# A nanobody on the helices of ribosomal protein uS15

The starting design is a nanobody that rests its CDR2 loop against a helical face of small ribosomal subunit protein uS15 from Ureaplasma urealyticum serovar 10. Structures and binding changes throughout are a model's predictions, not laboratory observations.

Target: MAVSKQQKHDLTVKFGGSASNTGKTEVQVAILSAEIDSLTTHMIENKKDKASKRGLYKKVAQRKKLLSYLQRVDIERYRALIKELNLRG

Starting nanobody: QVQLVESGGGSVQAGGSLRLSCAASGRTSDIKAMAWFRQAPGKERENVAVIKLVLLTTYYAESVKGRFTISRDNAKNTVYLQMNSLKPEDTAVYYCAASERATISGGLYIDPDYWGQGTQVTVSS

The two are predicted to dock like this:
């Protein structure tokens, strides 16, 4: 299932502290992570869908870019986000 | 130690709506997913909807997609199941469940650690 408008709003509040903080790196990473989860679940159920596989790889690359940025500019925020999302990055 | 208390069950005519609530109390910070299950007479308990709490990702059984919505009130540790366009086959005891274990993926799957007592939903034709 795709990430809904309501889920994006709630993630922005949770990771950004307010609904308006949509540009915060942690918010963008959280939204991407939800999208990756949705696509991964879809791909487990539909292994022949190569377009969804490409979309998944794009989102993983986008998240990696944001995480690398966060790691460079604020290692403590990076570590907290990785722990919260249970990522190994 | 998590306690789950369901409310909102009852009787409704087909086509109607009900909203179930599940209030969680105790050490709720360790809960990673919550879900609704149901069990009709003579049938096995089945998973209806799951919310994974880190990313607020939701999953639904095919039989309820588009009719049921699981949601969460972060401030009250309460999860809801909004049930619209109810059918007689939705008649069941509905259970709230919670798990301290959840992957970010895995769809509808959940391995519950805690269960509520259940609330009856009856849909008459």
């Amino acid at each position: 299932m795709a990430v809904s408008k309501q889920q994006k709003h709630d993630l922005t509040v949770k990771f950004g502290g307010s609904a308006s903080n949509t540009g915060k790196t942690e918010v963008q990473v959280a939204i991407l992570s939800a999208e990756i989860d949705s696509l991964t679940t879809h791909m487990i159920e539909n292994k022949k869908d190569k377009a969804s596989k490409r979309g998944l790889y794009k989102k993983v690359a986008q998240r990696k870019k944001l995480l690398s940025y966060l790691q460079r500019v604020d290692i403590e925020r990076y570590r907290a986000l990785i722990k919260e999302l249970n990522l190994r990055g | 130690q998590v306690q789950l208390v369901e409310s909102g069950g009852g009787s409704v005519q087909a086509g109607g709506s009900l909203r179930l609530s599940c209030a969680a109390s105790g050490r709720t910070s360790d809960i990673k997913a919550m879900a609704w299950f149901r069990q009709a007479p003579g049938k096995e308990r089945e998973n209806v909807a799951v919310i994974k709490l880190v990313l607020l990702t939701t999953y639904y059984a095919e039989s309820v997609k588009g009719r049921f919505t699981i949601s969460r009130d972060n401030a009250k540790n309460t999860v809801y199941l909004q049930m619209n366009s109810l059918k007689p086959e939705d008649t069941a005891v509905y259970y709230c469940a919670a798990s301290e274990r959840a992957t970010i993926s895995g769809g509808l799957y959940i391995d519950p650690d805690y269960w509520g007592q259940g609330t009856q939903v009856t849909v008459s034709s």

Numbering is sequential along each chain, with no antibody scheme. The backbones of binder Leu53 and Val54 hydrogen-bond to target Lys14, and those of binder Leu55 and Leu56 to target Gln7. Binder Tyr59 hydrogen-bonds to target Asp37 and lies against target Thr41. Each candidate carries mutations in the binder and is compared with the template, the best design so far.

## The CDR2 tip and nearby CDR3

The first candidate combines L55G and T57V. Leu55 nestles among target Phe15, Ala30, Ser33, Ala34 and Leu85, while Thr57 grazes target Gln7, Ala34 and Asp37. Computed binding goes down, and no reliable pose emerges. Glycine probably leaves the largely nonpolar pocket empty, though the two mutations cannot be separated.

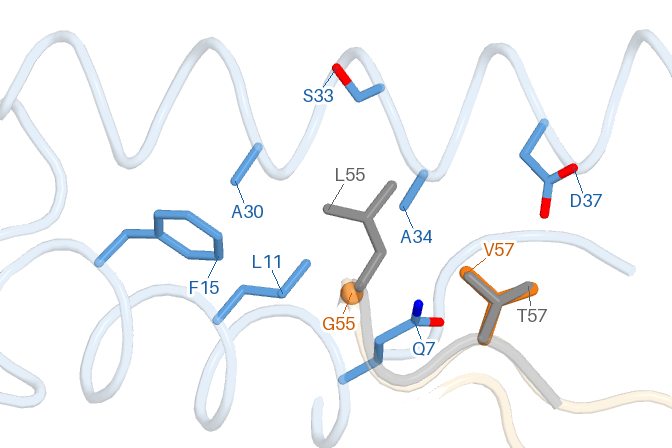
L55G and T57V, laid onto the template's pose near target Gln7, Phe15, Ala34 and Asp37, with old side chains gray, new ones orange and target residues blue. In every panel, a dashed line is a polar contact in that particular model; the discussion ignores those that don't recur across predictions.

I104V shortens a CDR3 residue that brushes target Asp37 and Leu85. Predicted affinity is essentially unchanged. Valine makes no lasting contact, suggesting that those light touches matter little.

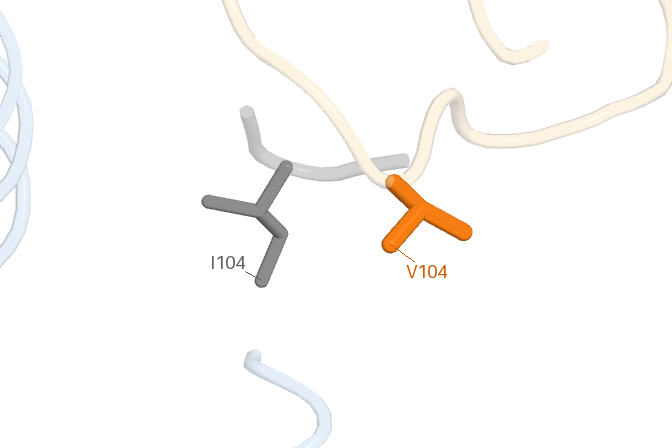
I104V, with the old binder laid onto the new pose and no target residue near enough to draw.

L56K and T58R introduce two positive charges. Leu56 leans on target Asp10, whereas Thr58 has no regular partner. The pair ranks worse and leaves the pose uncertain. A nearby aspartate evidently does not guarantee that added positive charge helps.

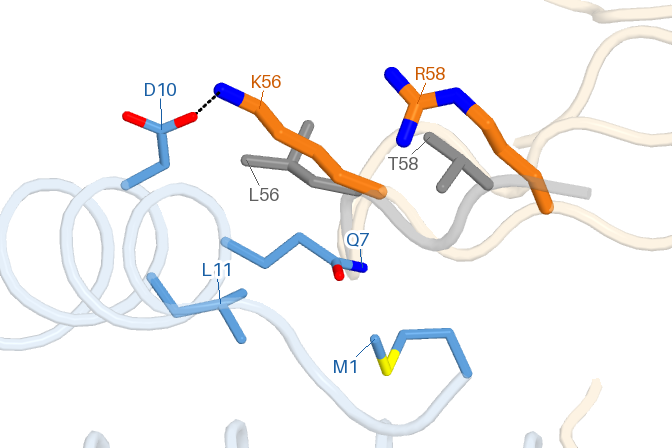
L56K and T58R beside target Gln7, Asp10 and Leu11.

L56F puts an aromatic ring in place of that same leucine beside target Asp10. Predicted affinity increases, and this becomes the template. Phe56 keeps the backbone bond to target Gln7 and spreads over Asp10, Leu11 and Lys14. Binder Leu55 also reaches target Leu11, and binder Lys65 forms a salt bridge with target Glu45. The broad ring likely covers the leucine and the hydrocarbon stem of the lysine more fully.

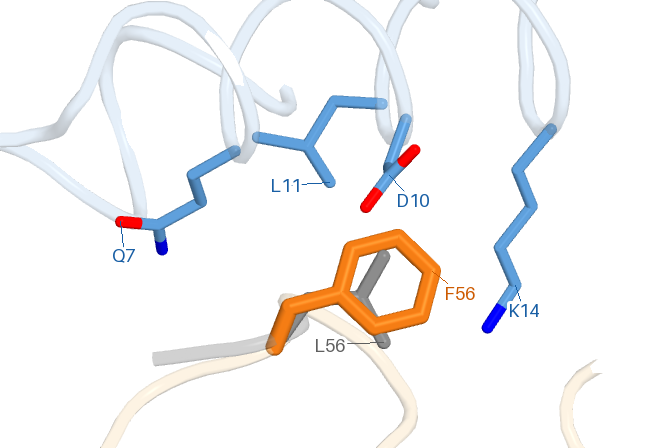
L56F with target Gln7, Asp10, Leu11 and Lys14.

F56S exchanges the ring lying over target Asp10, Leu11 and Lys14 for a small polar group. Computed binding goes down sharply. The model cannot place the binder with confidence, consistent with a need for nonpolar coverage here.

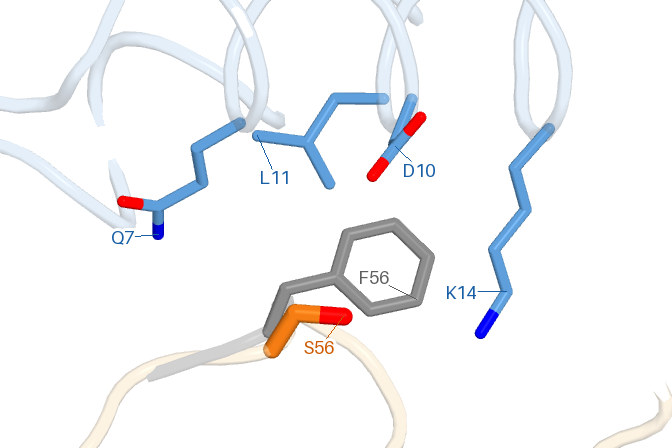
F56S with target Gln7, Asp10, Leu11 and Lys14.

The next candidate carries V54D, L55F and I104Y. In this template Val54 touches target Glu84, Leu55 fills its pocket, and Ile104 rests on target Leu85. The combination is computed to be unfavorable, with no dependable pose. Repulsion between the new aspartate and target Glu84 is plausible, as is crowding by either ring.

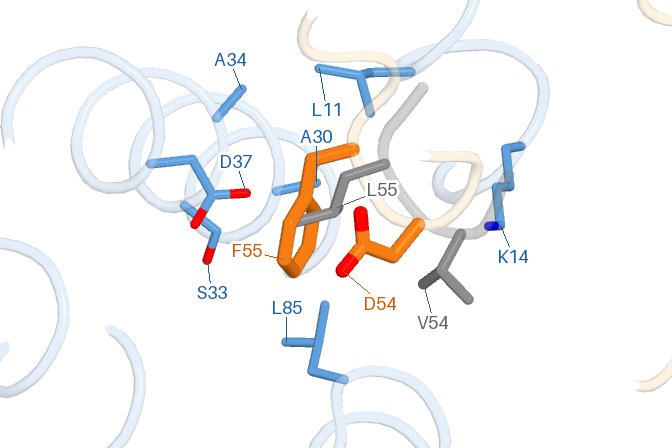
L55F and V54D near target Leu11, Lys14, Ala34 and Leu85.

## The pocket and the helix around target Asp37

G106Q adds a side chain at a CDR3 position with no persistent target contact. The candidate ranks about the same and is not kept. Gln106 only skims target Asp37, apparently too lightly to matter.

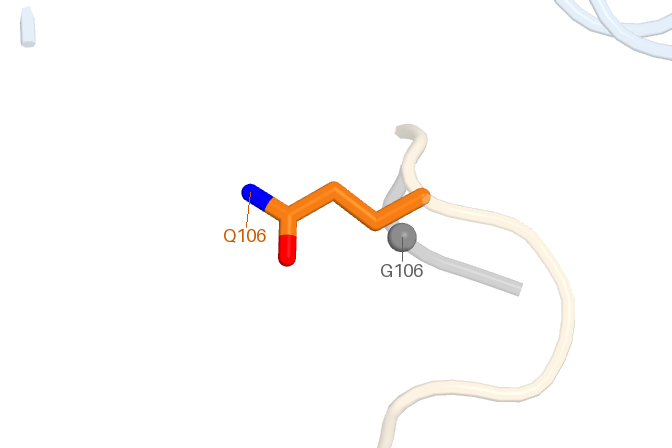
G106Q, with no target residue near enough to draw.

L55Y enlarges the residue enclosed by target Leu11, Phe15, Ala30, Ser33, Ala34 and Leu85. It is predicted to impair binding severely, and the pose becomes unreliable. Tyrosine may be too long for the pocket, and burying a hydroxyl without a partner is costly.

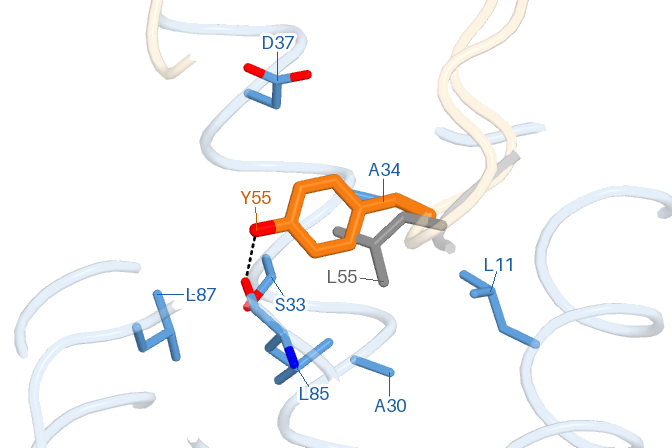
L55Y among target Leu11, Ala30, Ser33, Ala34 and Leu85.

Y59H replaces a tyrosine that both touches and hydrogen-bonds to target Asp37. Computed binding holds level, so tyrosine stays. Histidine loses the packing but preserves the hydrogen bond, which may be the more useful interaction.

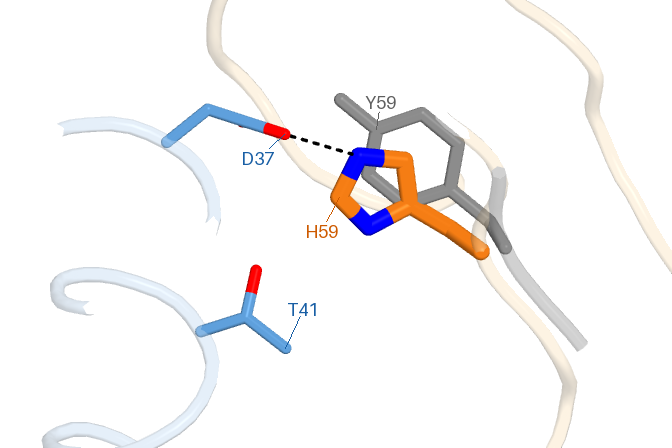
Y59H with target Asp37 and Thr41.

V54T and T57N come together. Val54 bonds through its backbone to target Lys14 and touches Glu84, while Thr57 sits against target Asp37. Predicted affinity increases greatly, and both mutations enter the template. Thr54 retains its backbone bond. Asn57 packs against target Ala34 and Asp37 and hydrogen-bonds to the Ala34 backbone. Binder Lys52 gains a salt bridge to target Asp37, and binder Tyr59 now bonds to that residue's backbone and lies on target Thr41. This richer polar network probably explains the gain, although neither mutation is tested alone.

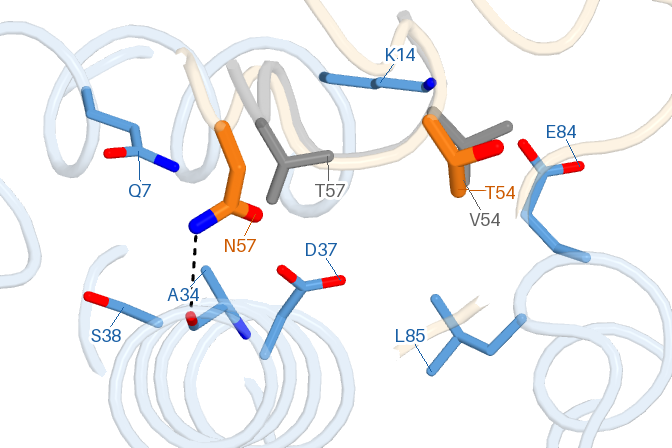
V54T and T57N near target Lys14, Ala34, Asp37 and Glu84.

L53I, N57D and G106L follow. Leu53 makes a backbone bond to target Lys14, Asn57 bonds to the backbone of target Ala34, and Gly106 grazes target Thr41. This candidate ranks far worse and has no trustworthy pose. Aspartate cannot donate a hydrogen bond as asparagine does, and it would put negative charge beside target Asp37. The other two mutations may also contribute.

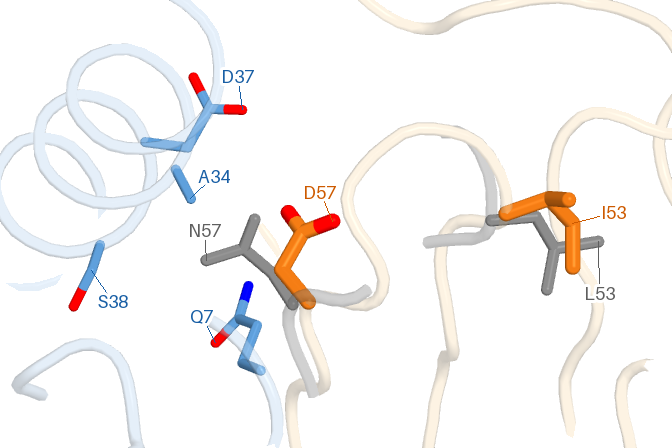
N57D and L53I near target Gln7, Ala34, Asp37 and Ser38.

## CDR3 beside target Thr41

I104T, S105I and G106Q rewrite three consecutive residues. Of the old three, only Gly106 consistently reaches the target, just touching Thr41. Computed binding goes up, making this the template. Thr104 and Ile105 form no stable contacts, but Gln106 hydrogen-bonds to target Thr41 and packs against Ile44, while binder Lys52 settles against target Asp37. G106Q alone made no difference earlier, so its new contacts may depend on its altered neighbors or the revised CDR2.

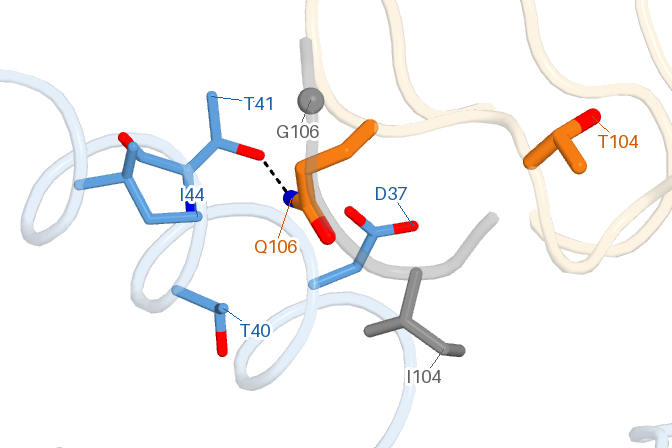
G106Q and I104T near target Asp37, Thr40, Thr41 and Ile44.

Q106Y and G107T replace the glutamine that engages target Thr41 and Ile44, and a glycine that brushes Thr41. Predicted affinity decreases steeply. Tyr106 touches target Thr40 instead, and Thr107 finds no steady partner. Binder Lys52 loses its packing on target Asp37, and binder Tyr59 its bond to that residue's backbone. A shift in CDR3 seems to disturb CDR2 as well.

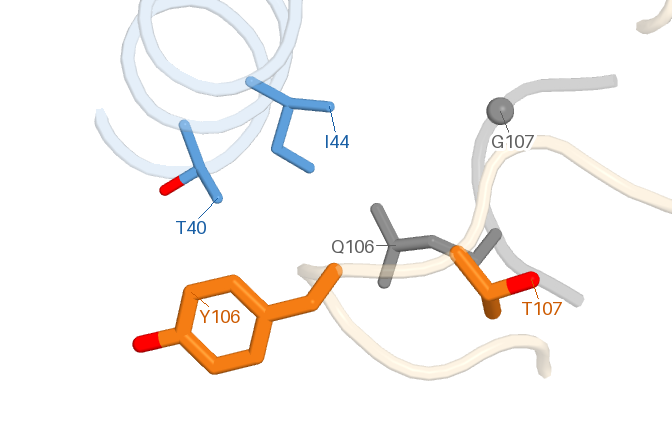
Q106Y and G107T near target Thr40 and Ile44, with the old binder laid onto the new pose.

F56G, Q106A and G107R alter both loops. Phe56 covers target Gln7, Asp10, Leu11 and Lys14, Gln106 holds target Thr41 and Ile44, and Gly107 skims Thr41. The set is computed to be strongly unfavorable. Gly56 hardly reaches target Gln7, and Arg107 has no lasting contact. Ala106 touches target Asp37 and Thr40 and makes a backbone bond with Thr41. The bridge from binder Lys65 to target Glu45 reappears, but the same two CDR2 contacts with Asp37 vanish. Losing the ring is probably part of the cost.

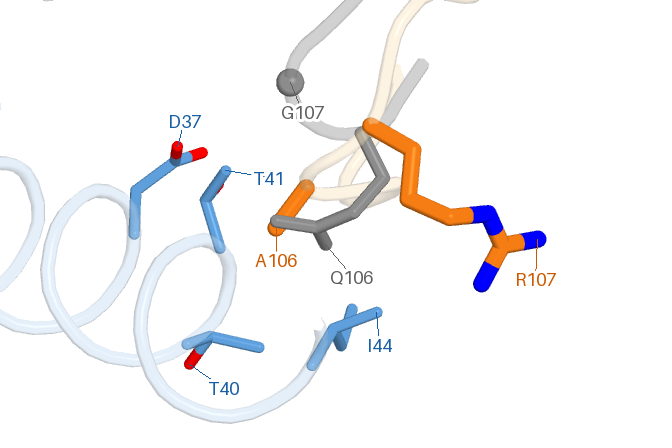
Q106A and G107R near target Asp37, Thr40, Thr41 and Ile44.

F56Y and G107D add a hydroxyl to the ring over target Leu11 and a charge where glycine grazes target Thr41. Computed binding goes down a long way. Tyr56 keeps the ring's partners, binder Thr54 meets target Leu85, and Asp107 bonds to target Thr41. However, binder Gln106 loses its own bond to Thr41, and the two CDR2 contacts with Asp37 go again. That recurring loss suggests the loop needs glycine's small size or flexibility at 107, although no candidate changes it alone.

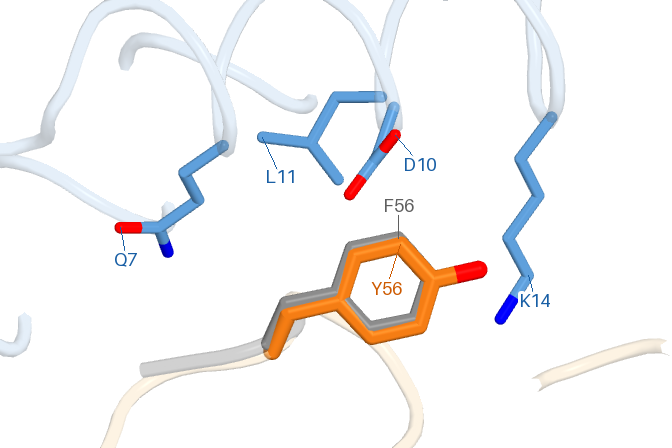
F56Y with target Gln7, Asp10, Leu11 and Lys14.

## The CDR2 tip against target Leu11 and Phe15

L55M, F56Y and T103H change the pocket leucine, the ring over target Leu11, and a threonine that brushes target Asn86. Together they are predicted to impair binding. Tyr56 and His103 keep their predecessors' contacts, and binder Thr54 gains target Leu85, but Met55 no longer packs against target Leu11, Phe15 or Ala30. Unbranched methionine may fill the pocket less snugly.

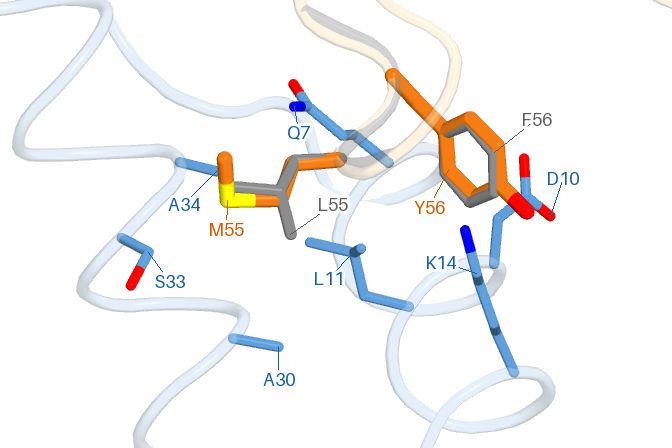
L55M and F56Y near target Leu11, Lys14, Ala30 and Ala34.

L55F and Q106I replace the pocket leucine and the glutamine bonded to target Thr41. The candidate ranks worse. Phe55 touches the same residues as leucine, while Ile106 retains target Ile44 but cannot make the side-chain hydrogen bond. Either mutation could be responsible.

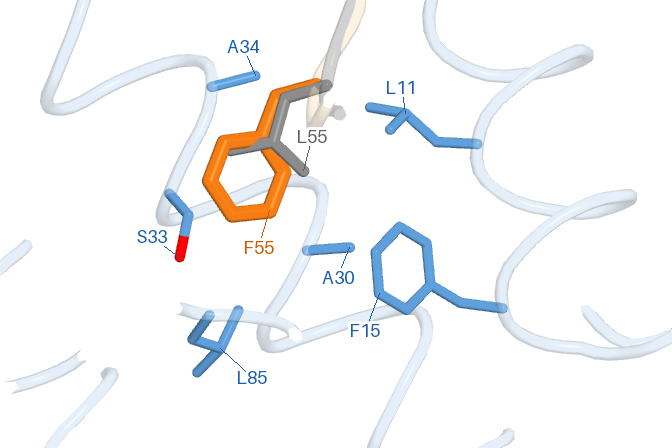
L55F among target Leu11, Phe15, Ala30, Ser33, Ala34 and Leu85.

L55R, F56G and G107D change the pocket leucine, the ring across target Leu11 and Lys14, and the glycine next to target Thr41. Predicted affinity decreases drastically, and no convincing pose remains. A charge in a nonpolar pocket, a missing ring and a constrained CDR3 could each be costly.

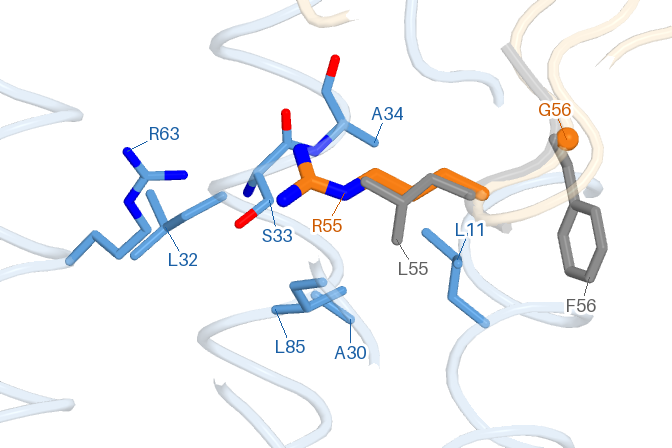
L55R and F56G, laid onto the template's pose near target Leu11, Ala30, Ala34, Arg63 and Leu85.

L55F on its own swaps only the leucine held by target Leu11, Phe15, Ala30, Ser33, Ala34 and Leu85. Computed binding goes down. Phenylalanine keeps all these partners and the backbone bond to target Gln7, so the contacts do not explain the result. A flat, rigid ring may simply fit less comfortably.

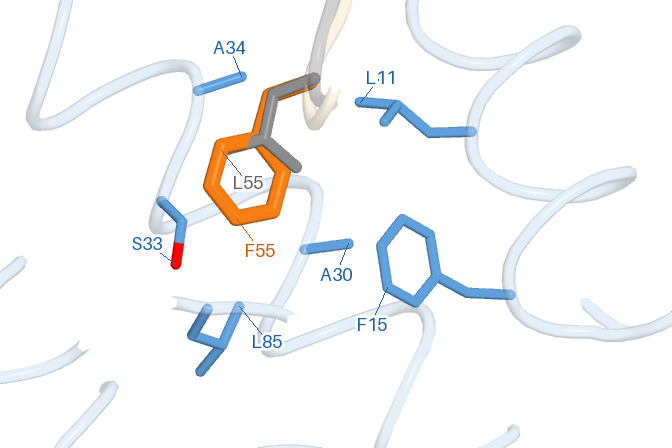
L55F alone among target Leu11, Phe15, Ala30, Ser33, Ala34 and Leu85.

## The whole interface

The best design carries V54T, L56F, T57N, I104T, S105I and G106Q. It ranks far better than the start, and its modelled interface is confident.

Final nanobody: QVQLVESGGGSVQAGGSLRLSCAASGRTSDIKAMAWFRQAPGKERENVAVIKLTLFNTYYAESVKGRFTISRDNAKNTVYLQMNSLKPEDTAVYYCAASERATTIQGLYIDPDYWGQGTQVTVSS

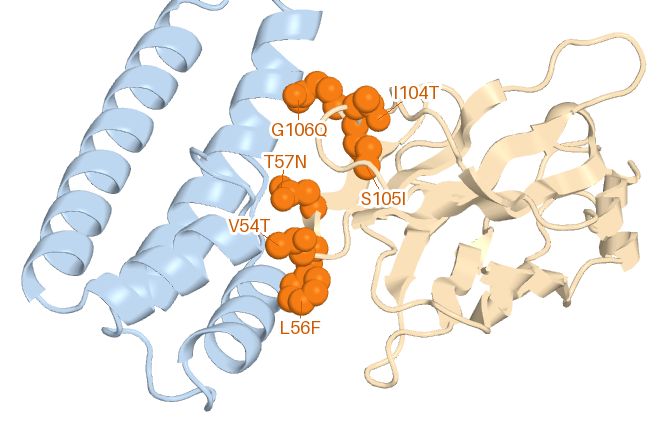
The final complex, with the target pale blue, the binder pale orange and the side chains that differ from the start as orange spheres.

The predictions favor two nonpolar anchors in the binder's CDR2: leucine at 55, in the pocket lined by target Leu11, Phe15, Ala30, Ser33, Ala34 and Leu85, and phenylalanine at 56, across target Gln7, Asp10, Leu11 and Lys14. Backbone bonds from binder Thr54 and Leu55 tie this tip to target Lys14 and Gln7.

Around target Asp37, they favor polar partners: a positive Lys52, a neutral Asn57 that bonds to the backbone of target Ala34, and a hydrogen-bonding ring at 59, where histidine matched tyrosine in an earlier template. In CDR3, they favor Gln106 reaching target Thr41 and Ile44, alongside Thr104, Ile105 and Gly107.

They argue against aromatic rings at 55 and serine at 56. On the weaker evidence of combined mutations, they also disfavor glycine or positive charge at either anchor, methionine at 55, tyrosine at 56, aspartate at 54 or 57, and any replacement tried for Gly107.